Variants of a minibinder against GemA

The target is the regulatory protein GemA from Betaproteobacteria: MKRTGKNRLIQLIKIGQKRLGWEDDLYRAWLERHTGKRSCKDCSEAELSALADELRDLGALDQAGAVTSPPGGSGPDRPTRRQWSAALGLAKKCGLTGKPDDPAFVTFCKRIAKVENPRFLTRDGISNIMNGLERWLRYKQNKREK

Our starting minibinder is: SAYEAAAREYFDEALSALRAGDDEDAEFEAMDDYIEALEYYRKSGSSKSLRELLREAIREFLRRQ

Here is the predicted structure of the unmutated complex.
Amino acid sequence: MKRTGKNRLIQLIKIGQKRLGWEDDLYRAWLERHTGKRSCKDCSEAELSALADELRDLGALDQAGAVTSPPGGSGPDRPTRRQWSAALGLAKKCGLTGKPDDPAFVTFCKRIAKVENPRFLTRDGISNIMNGLERWLRYKQNKREK
Amino acid sequence: SAYEAAAREYFDEALSALRAGDDEDAEFEAMDDYIEALEYYRKSGSSKSLRELLREAIREFLRRQ
Repeated sequence: MKRTGKNRLIQLIKIGQKRLGWEDDLYRAWLERHTGKRSCKDCSEAELSALADELRDLGALDQAGAVTSPPGGSGPDRPTRRQWSAALGLAKKCGLTGKPDDPAFVTFCKRIAKVENPRFLTRDGISNIMNGLERWLRYKQNKREK
Repeated sequence: SAYEAAAREYFDEALSALRAGDDEDAEFEAMDDYIEALEYYRKSGSSKSLRELLREAIREFLRRQ
């Protein structure tokens, strides 16, 4: 049934949000940038499918084994592989190389997360980086619409 | 490549020049201009070096502030 299909897609999106460690404000900003809406309840099934595809592209939903090894250590305070995949994917969408040693990405990490090298990012730090990259993407979208 | 390395050096310089402002949109615009100048340089046979193109973009951005 159509309602079952939407509920499954909403569930997938919430799983991706949790896996990336996105707090509500980042999640809402991301949702609004893609759909113009602040709640999944207001989205069409086509919009929800596109959101799920985006999370899959960022590495949040599928093929955990295909996520590249992150820089730095693997302790409990370090970003997960999925968080690294999403952060670097967002950086690439902004026009950066998508590599952690990109000098522009390093500079972005210094300014947003106050770390001299991305390998020192914590889970909180990489969440702040993804928030900043999302704000940059929204800025780019707003500029194009004018 | 040497062109990409030069462009990235000027990216750091552009961000340092904008540090005085608390205007995040201005910082994003400078970063967008940097990336655009890099792409322009790659596509064109411009006689200007990438460094000169980036300096012009940074100067124009700062003049508008």

Every structure and binding outcome here comes from computation rather than experiment.

We begin with F11L/E24D, which comes out behind the starting design in the prediction. In that design, our first parent sequence, binder F11 on helix 1 rests against target A104, and binder E24 on helix 2 forms a salt bridge with target R135. Both replacements are smaller, but the variant cannot be placed reliably, so neither can be singled out.

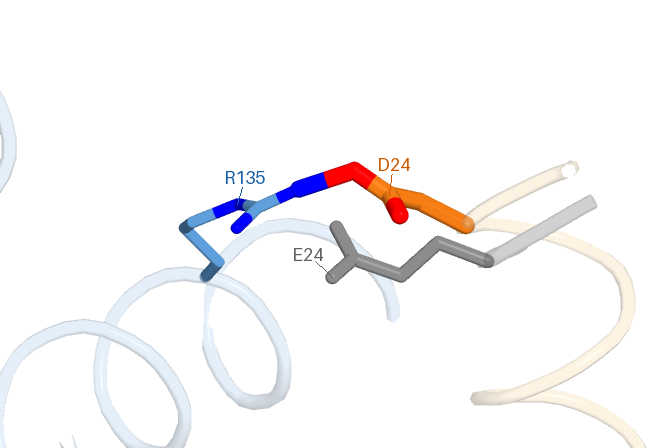
E24D beside target R135, with the old side chain in gray, the new one in orange and the target residue in blue. In every panel, a dashed line is a polar contact in that particular model; some don't hold up in repeat predictions, and the text doesn't count them.

With F28I/D32E, predicted affinity decreases. On helix 2, binder F28 lies against target R135, W136 and Y139, while binder D32 hydrogen bonds to W136 and pairs with target K140 and K143. Losing the broad aromatic ring may be the cost, though there is no dependable model to check.

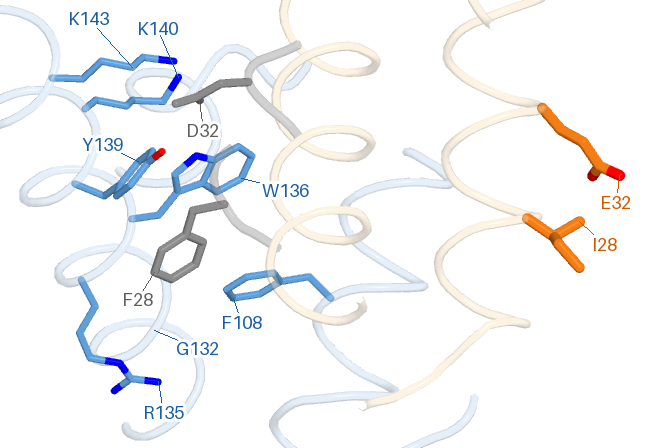
F28I/D32E overlaid on the earlier pose, near target R135, W136, Y139, K140 and K143.

Next, R8K/E24D underperforms in silico. Binder R8, on helix 1, ordinarily touches target P103, and binder E24 pairs with target R135. Both charges are preserved, so reach or shape may matter, but the variant's placement is uncertain.

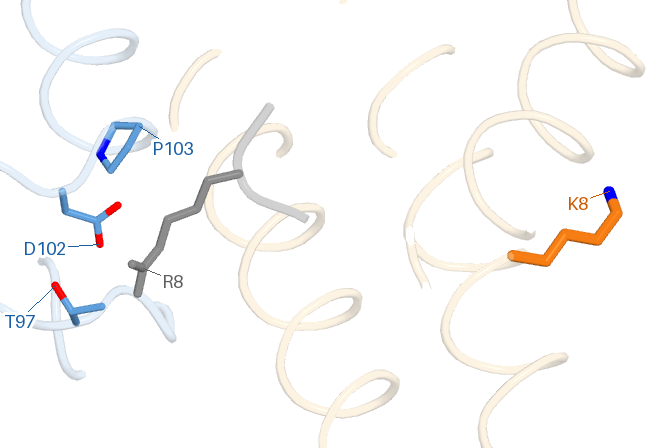
R8K overlaid on the earlier pose, near target T97, D102 and P103.

Now take E27F, which comes out ahead in the prediction. The glutamate on helix 2 forms a salt bridge with target R111, whereas phenylalanine lies against both R111 and target F108. The binder shifts, bringing its F28 onto target F108 and its M31 onto target A104. This patch apparently prefers a ring, which can cover both an aromatic neighbor and the flat face of an arginine. E27F enters the parent sequence.

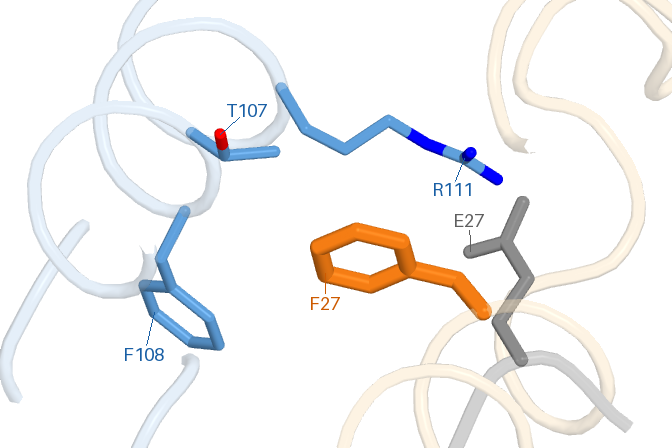
E27F with target T107, F108 and R111.

For E29K/D32L, predicted affinity decreases sharply. Binder E29 hydrogen bonds to target Y139 and pairs with target K143, and binder D32 pairs with target K140 and K143. No reliable complex emerges, but removing both acids and placing a positive charge near those lysines plausibly turns attraction into repulsion.

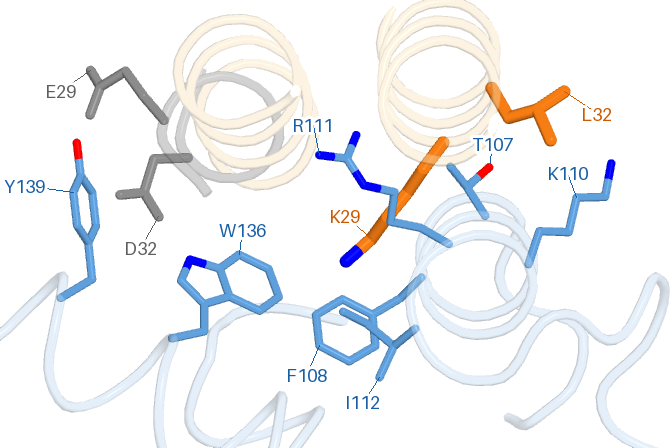
E29K/D32L overlaid on the earlier pose, with target residues including F108, R111, W136 and Y139.

D12I/I35V outperforms the parent sequence in silico by a wide margin. On helix 1, binder position 12 gives up a hydrogen bond to target T107 and a salt bridge to target K110. On helix 2, the smaller valine keeps target G95 and W136 but leaves L96. The binder resettles, its F27 reaching target I112, its M31 target T107 and its L38 target A104, while its D32 sits less snugly against target K140. The new fit may explain the gain, though we cannot divide the credit. Both mutations carry forward.

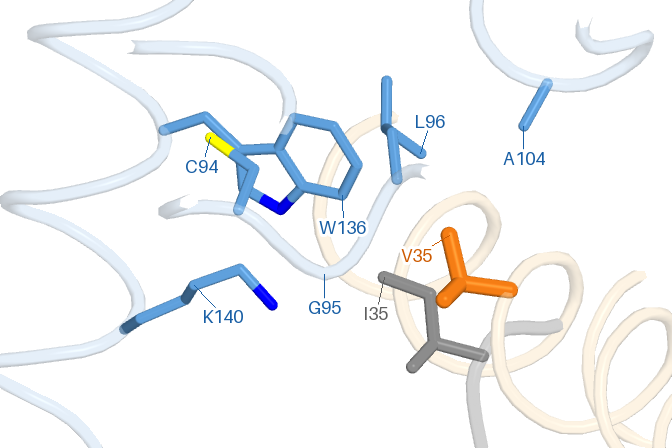
I35V among target G95, L96, A104 and W136.

F28R falls far behind in the prediction. The binder's phenylalanine nestles among target F108, R135, W136 and Y139, and with arginine there is no trustworthy placement. A positive charge probably suits this largely aromatic pocket poorly, especially beside R135.

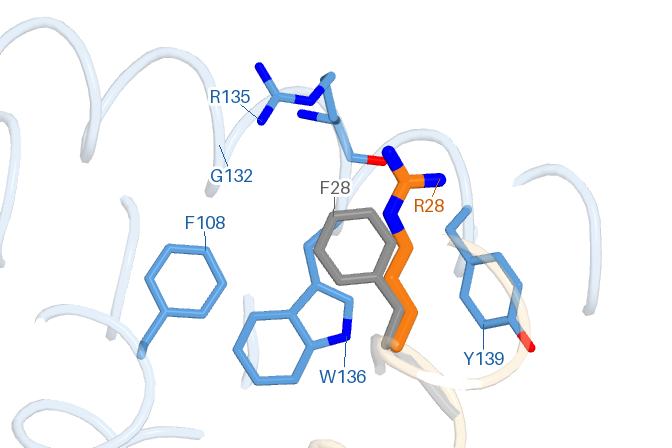
F28R overlaid on the earlier pose, among target F108, R135, W136 and Y139.

With D32E alone, predicted affinity is about unchanged. The longer acid keeps the hydrogen bond to target W136 and the salt bridges to target K140 and K143. It also leans on W136, which binder V35 leaves. The parent sequence stays, and this tolerance suggests that F28I was the costly half of the earlier pair.

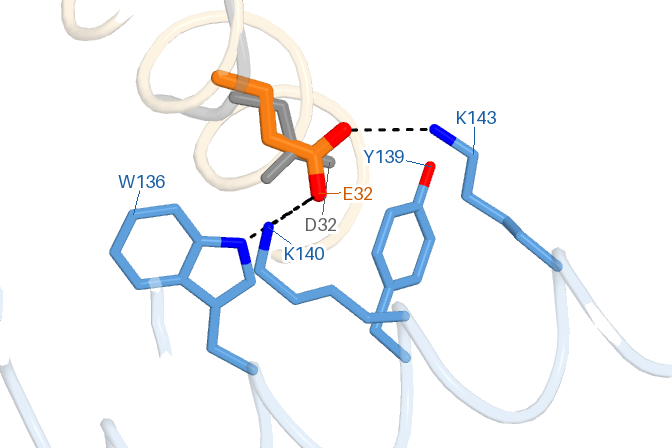
D32E with target W136, Y139, K140 and K143.

The variant E24Q/F28W underperforms in silico. Neutral glutamine loses the salt bridge to target R135. Tryptophan keeps the phenylalanine's partners and adds target G132, while binder M31 slips off target T107. The lost charge pair may outweigh the extra coverage, or the larger ring may itself fit less well.

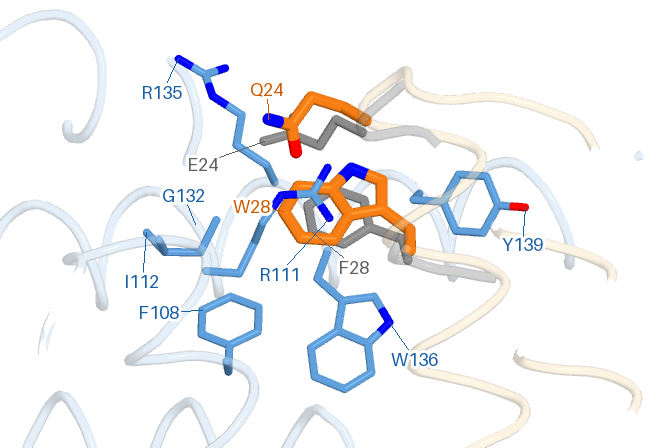
E24Q/F28W with target F108, G132, R135, W136 and Y139.

E24D by itself comes out roughly level in the prediction. Aspartate lies less closely against target R135 but still pairs with it, and also pairs with target R111. Either acid seems to serve, which hints that F11L and R8K caused the early setbacks, although those had a different parent sequence. We keep E24.

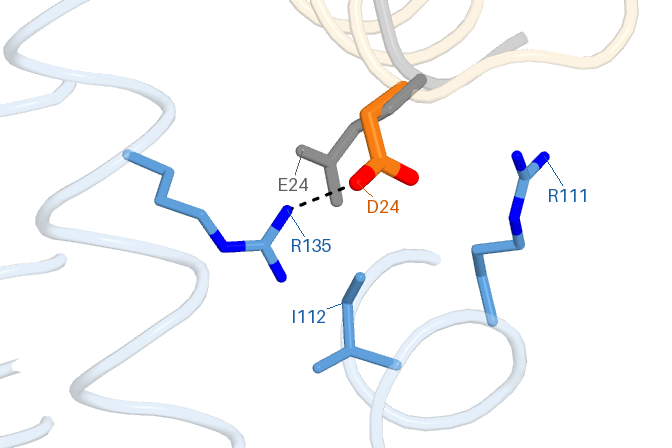
E24D with target R111, I112 and R135.

Turning to D22G/E36R, predicted affinity increases. Binder D22, in the loop before helix 2, only grazes target R111, whereas glycine hydrogen bonds to it through the backbone, perhaps helped by its flexibility. Binder position 36 has no lasting target contact before or after. Elsewhere, binder L18 meets target T107, and binder Y34 meets target L96 and hydrogen bonds to target D102, while binder M31, L38 and L50 leave target T107, A104 and P103, respectively. Neither mutation is tested alone, and both join the parent sequence.

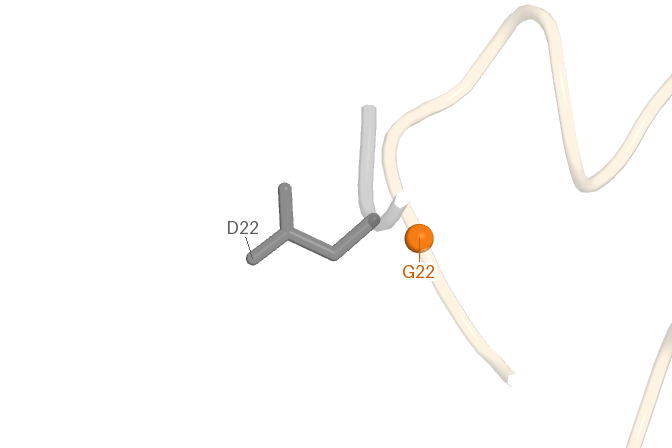
D22G, with no target residue near enough to be drawn.

E24D/Y34L comes out behind in the prediction. Leucine on helix 2 retains target A104 but loses the tyrosine's contact with target L96 and its hydrogen bond to target D102. Binder L38 and L54 also lose their hold. Since E24D was about neutral earlier, the missing ring and hydroxyl are the likelier cause.

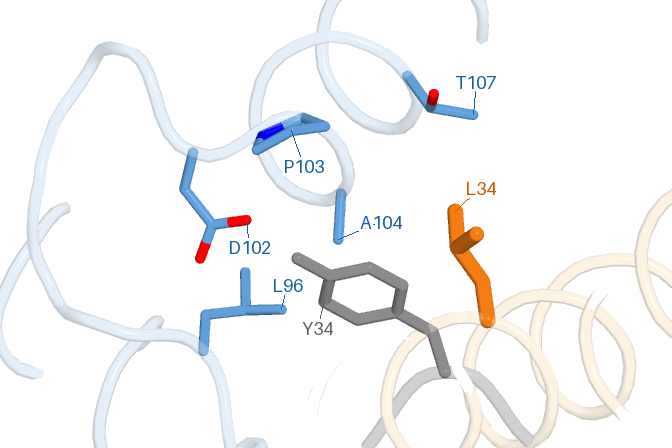
Y34L with target L96, D102, P103 and A104.

Under M31W, predicted affinity decreases steeply. Binder M31 sits midway along helix 2, between target A104, F108 and W136. Methionine is slender and flexible, and a rigid tryptophan probably overfills that space, though the variant yields no convincing complex to inspect.

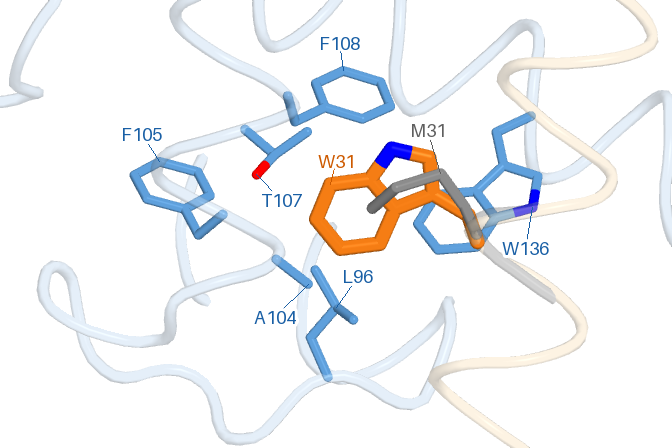
M31W overlaid on the earlier pose, among target A104, F108 and W136.

L38S underperforms heavily in silico. The leucine, farther along helix 2, covers target L96 and T97, while serine makes no persistent contact. A small polar side chain presumably leaves this target loop without its hydrophobic partner.

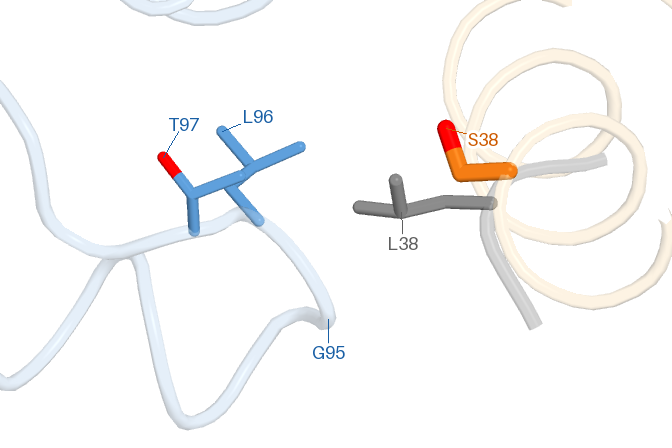
L38S beside target G95, L96 and T97.

Then D25L/D32Y lands far behind in the prediction. Binder D25 normally touches target Y139, and binder D32 engages target W136, K140 and K143. The variant trades two acids for bulkier, uncharged residues beside a positive surface. Either charge or crowding could be responsible, and its binding geometry is unresolved.

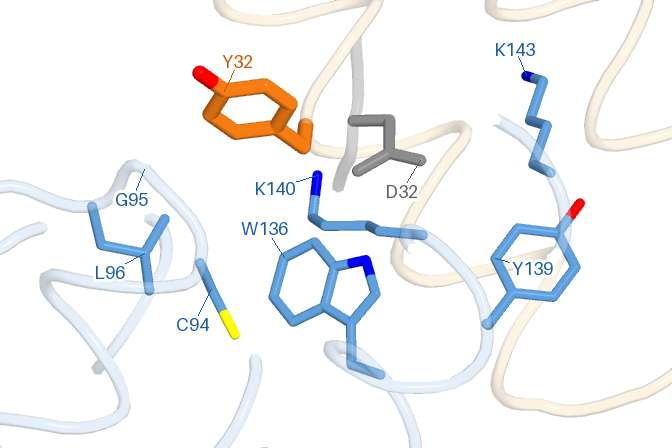
D32Y with target W136, Y139, K140 and K143.

For E29D/D32G, predicted affinity holds about steady. Aspartate at binder position 29 preserves the hydrogen bond to target Y139 and the salt bridge to target K143. Glycine sheds the polar interactions of binder D32 and merely brushes target W136. The contacts do not explain why that costs so little, but D32 appears dispensable here. The parent sequence is unchanged.

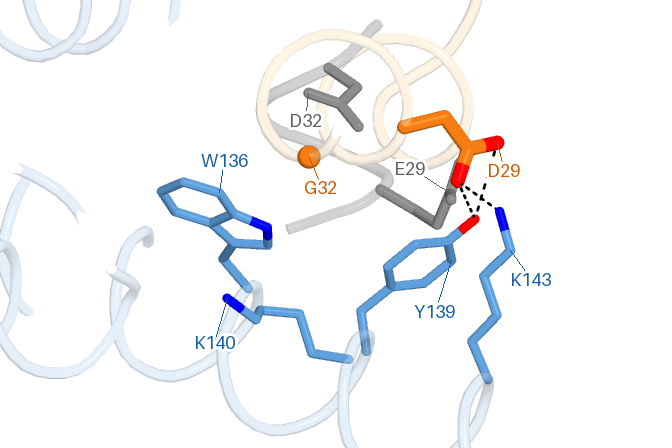
E29D/D32G with target W136, Y139, K140 and K143.

F27Q/E29D comes out a long way behind in the prediction. Glutamine touches target I112 in place of T107, F108 and R111, the binder shifts, and its G22 loses the backbone bond to R111. Binder D29 still engages target Y139 and K143, so losing the ring is the probable cause.

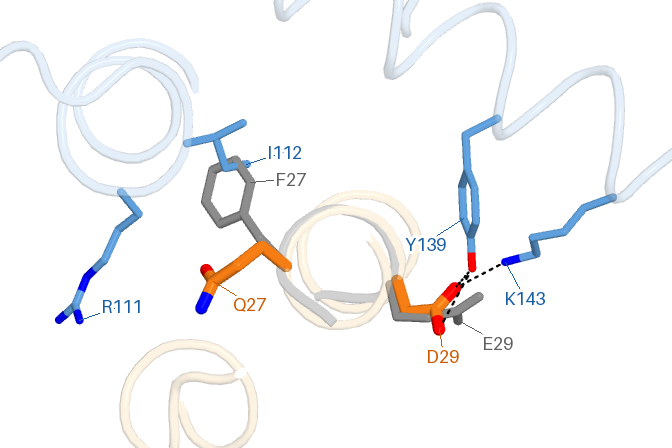
F27Q/E29D with target R111, I112, Y139 and K143, the old binder overlaid on the new pose.

With F27E/V35I, which restores two starting residues, predicted affinity decreases greatly. Glutamate pairs with target R111 and touches I112 but abandons T107 and F108, while isoleucine keeps the valine's partners, target G95 and W136. As the binder moves, its G22 loses target R111 and its Y34 loses target L96. Again a salt bridge seems a poor substitute for the ring, although V35I may contribute.

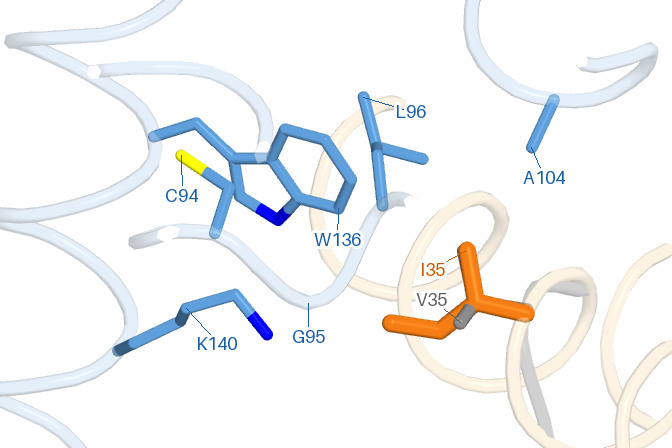
V35I with target G95, L96 and W136, the old binder overlaid on the new pose.

The best design overall carries D12I/D22G/E27F/I35V/E36R and comes out far ahead of the start in the prediction, with a confidently modelled interface. Its sequence is: SAYEAAAREYFIEALSALRAGGDEDAFFEAMDDYVRALEYYRKSGSSKSLRELLREAIREFLRRQ

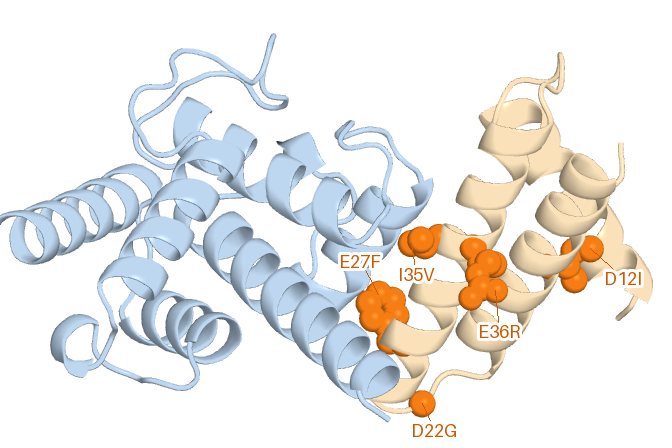
The whole final complex, with the target in pale blue, the binder in pale orange and side chains that differ from the start as orange spheres.

So what does GemA want from a binder? The predictions favor a helix with a hydrophobic face: phenylalanine at 27 against target T107, F108 and R111, another at 28 among target F108, R135, W136 and Y139, and a slender methionine at 31. Farther along, they favor tyrosine at 34 for target L96 and D102, and leucine at 38 over target L96 and T97. Valine at 35 and glycine at 22 belong to favorable pairs, though neither is isolated.

Around that core, the predictions favor acids facing the target's positive charges, at binder position 24 for R135 and at 29 for K143, with either length apparently tolerated. Position 32 accepts either acid, or glycine alongside D29. They disfavor polar replacements at 27 and 38, arginine at 28, tryptophan at 31, and paired changes that strip acids from 25 or 29 while placing a bulky, uncharged side chain at 32.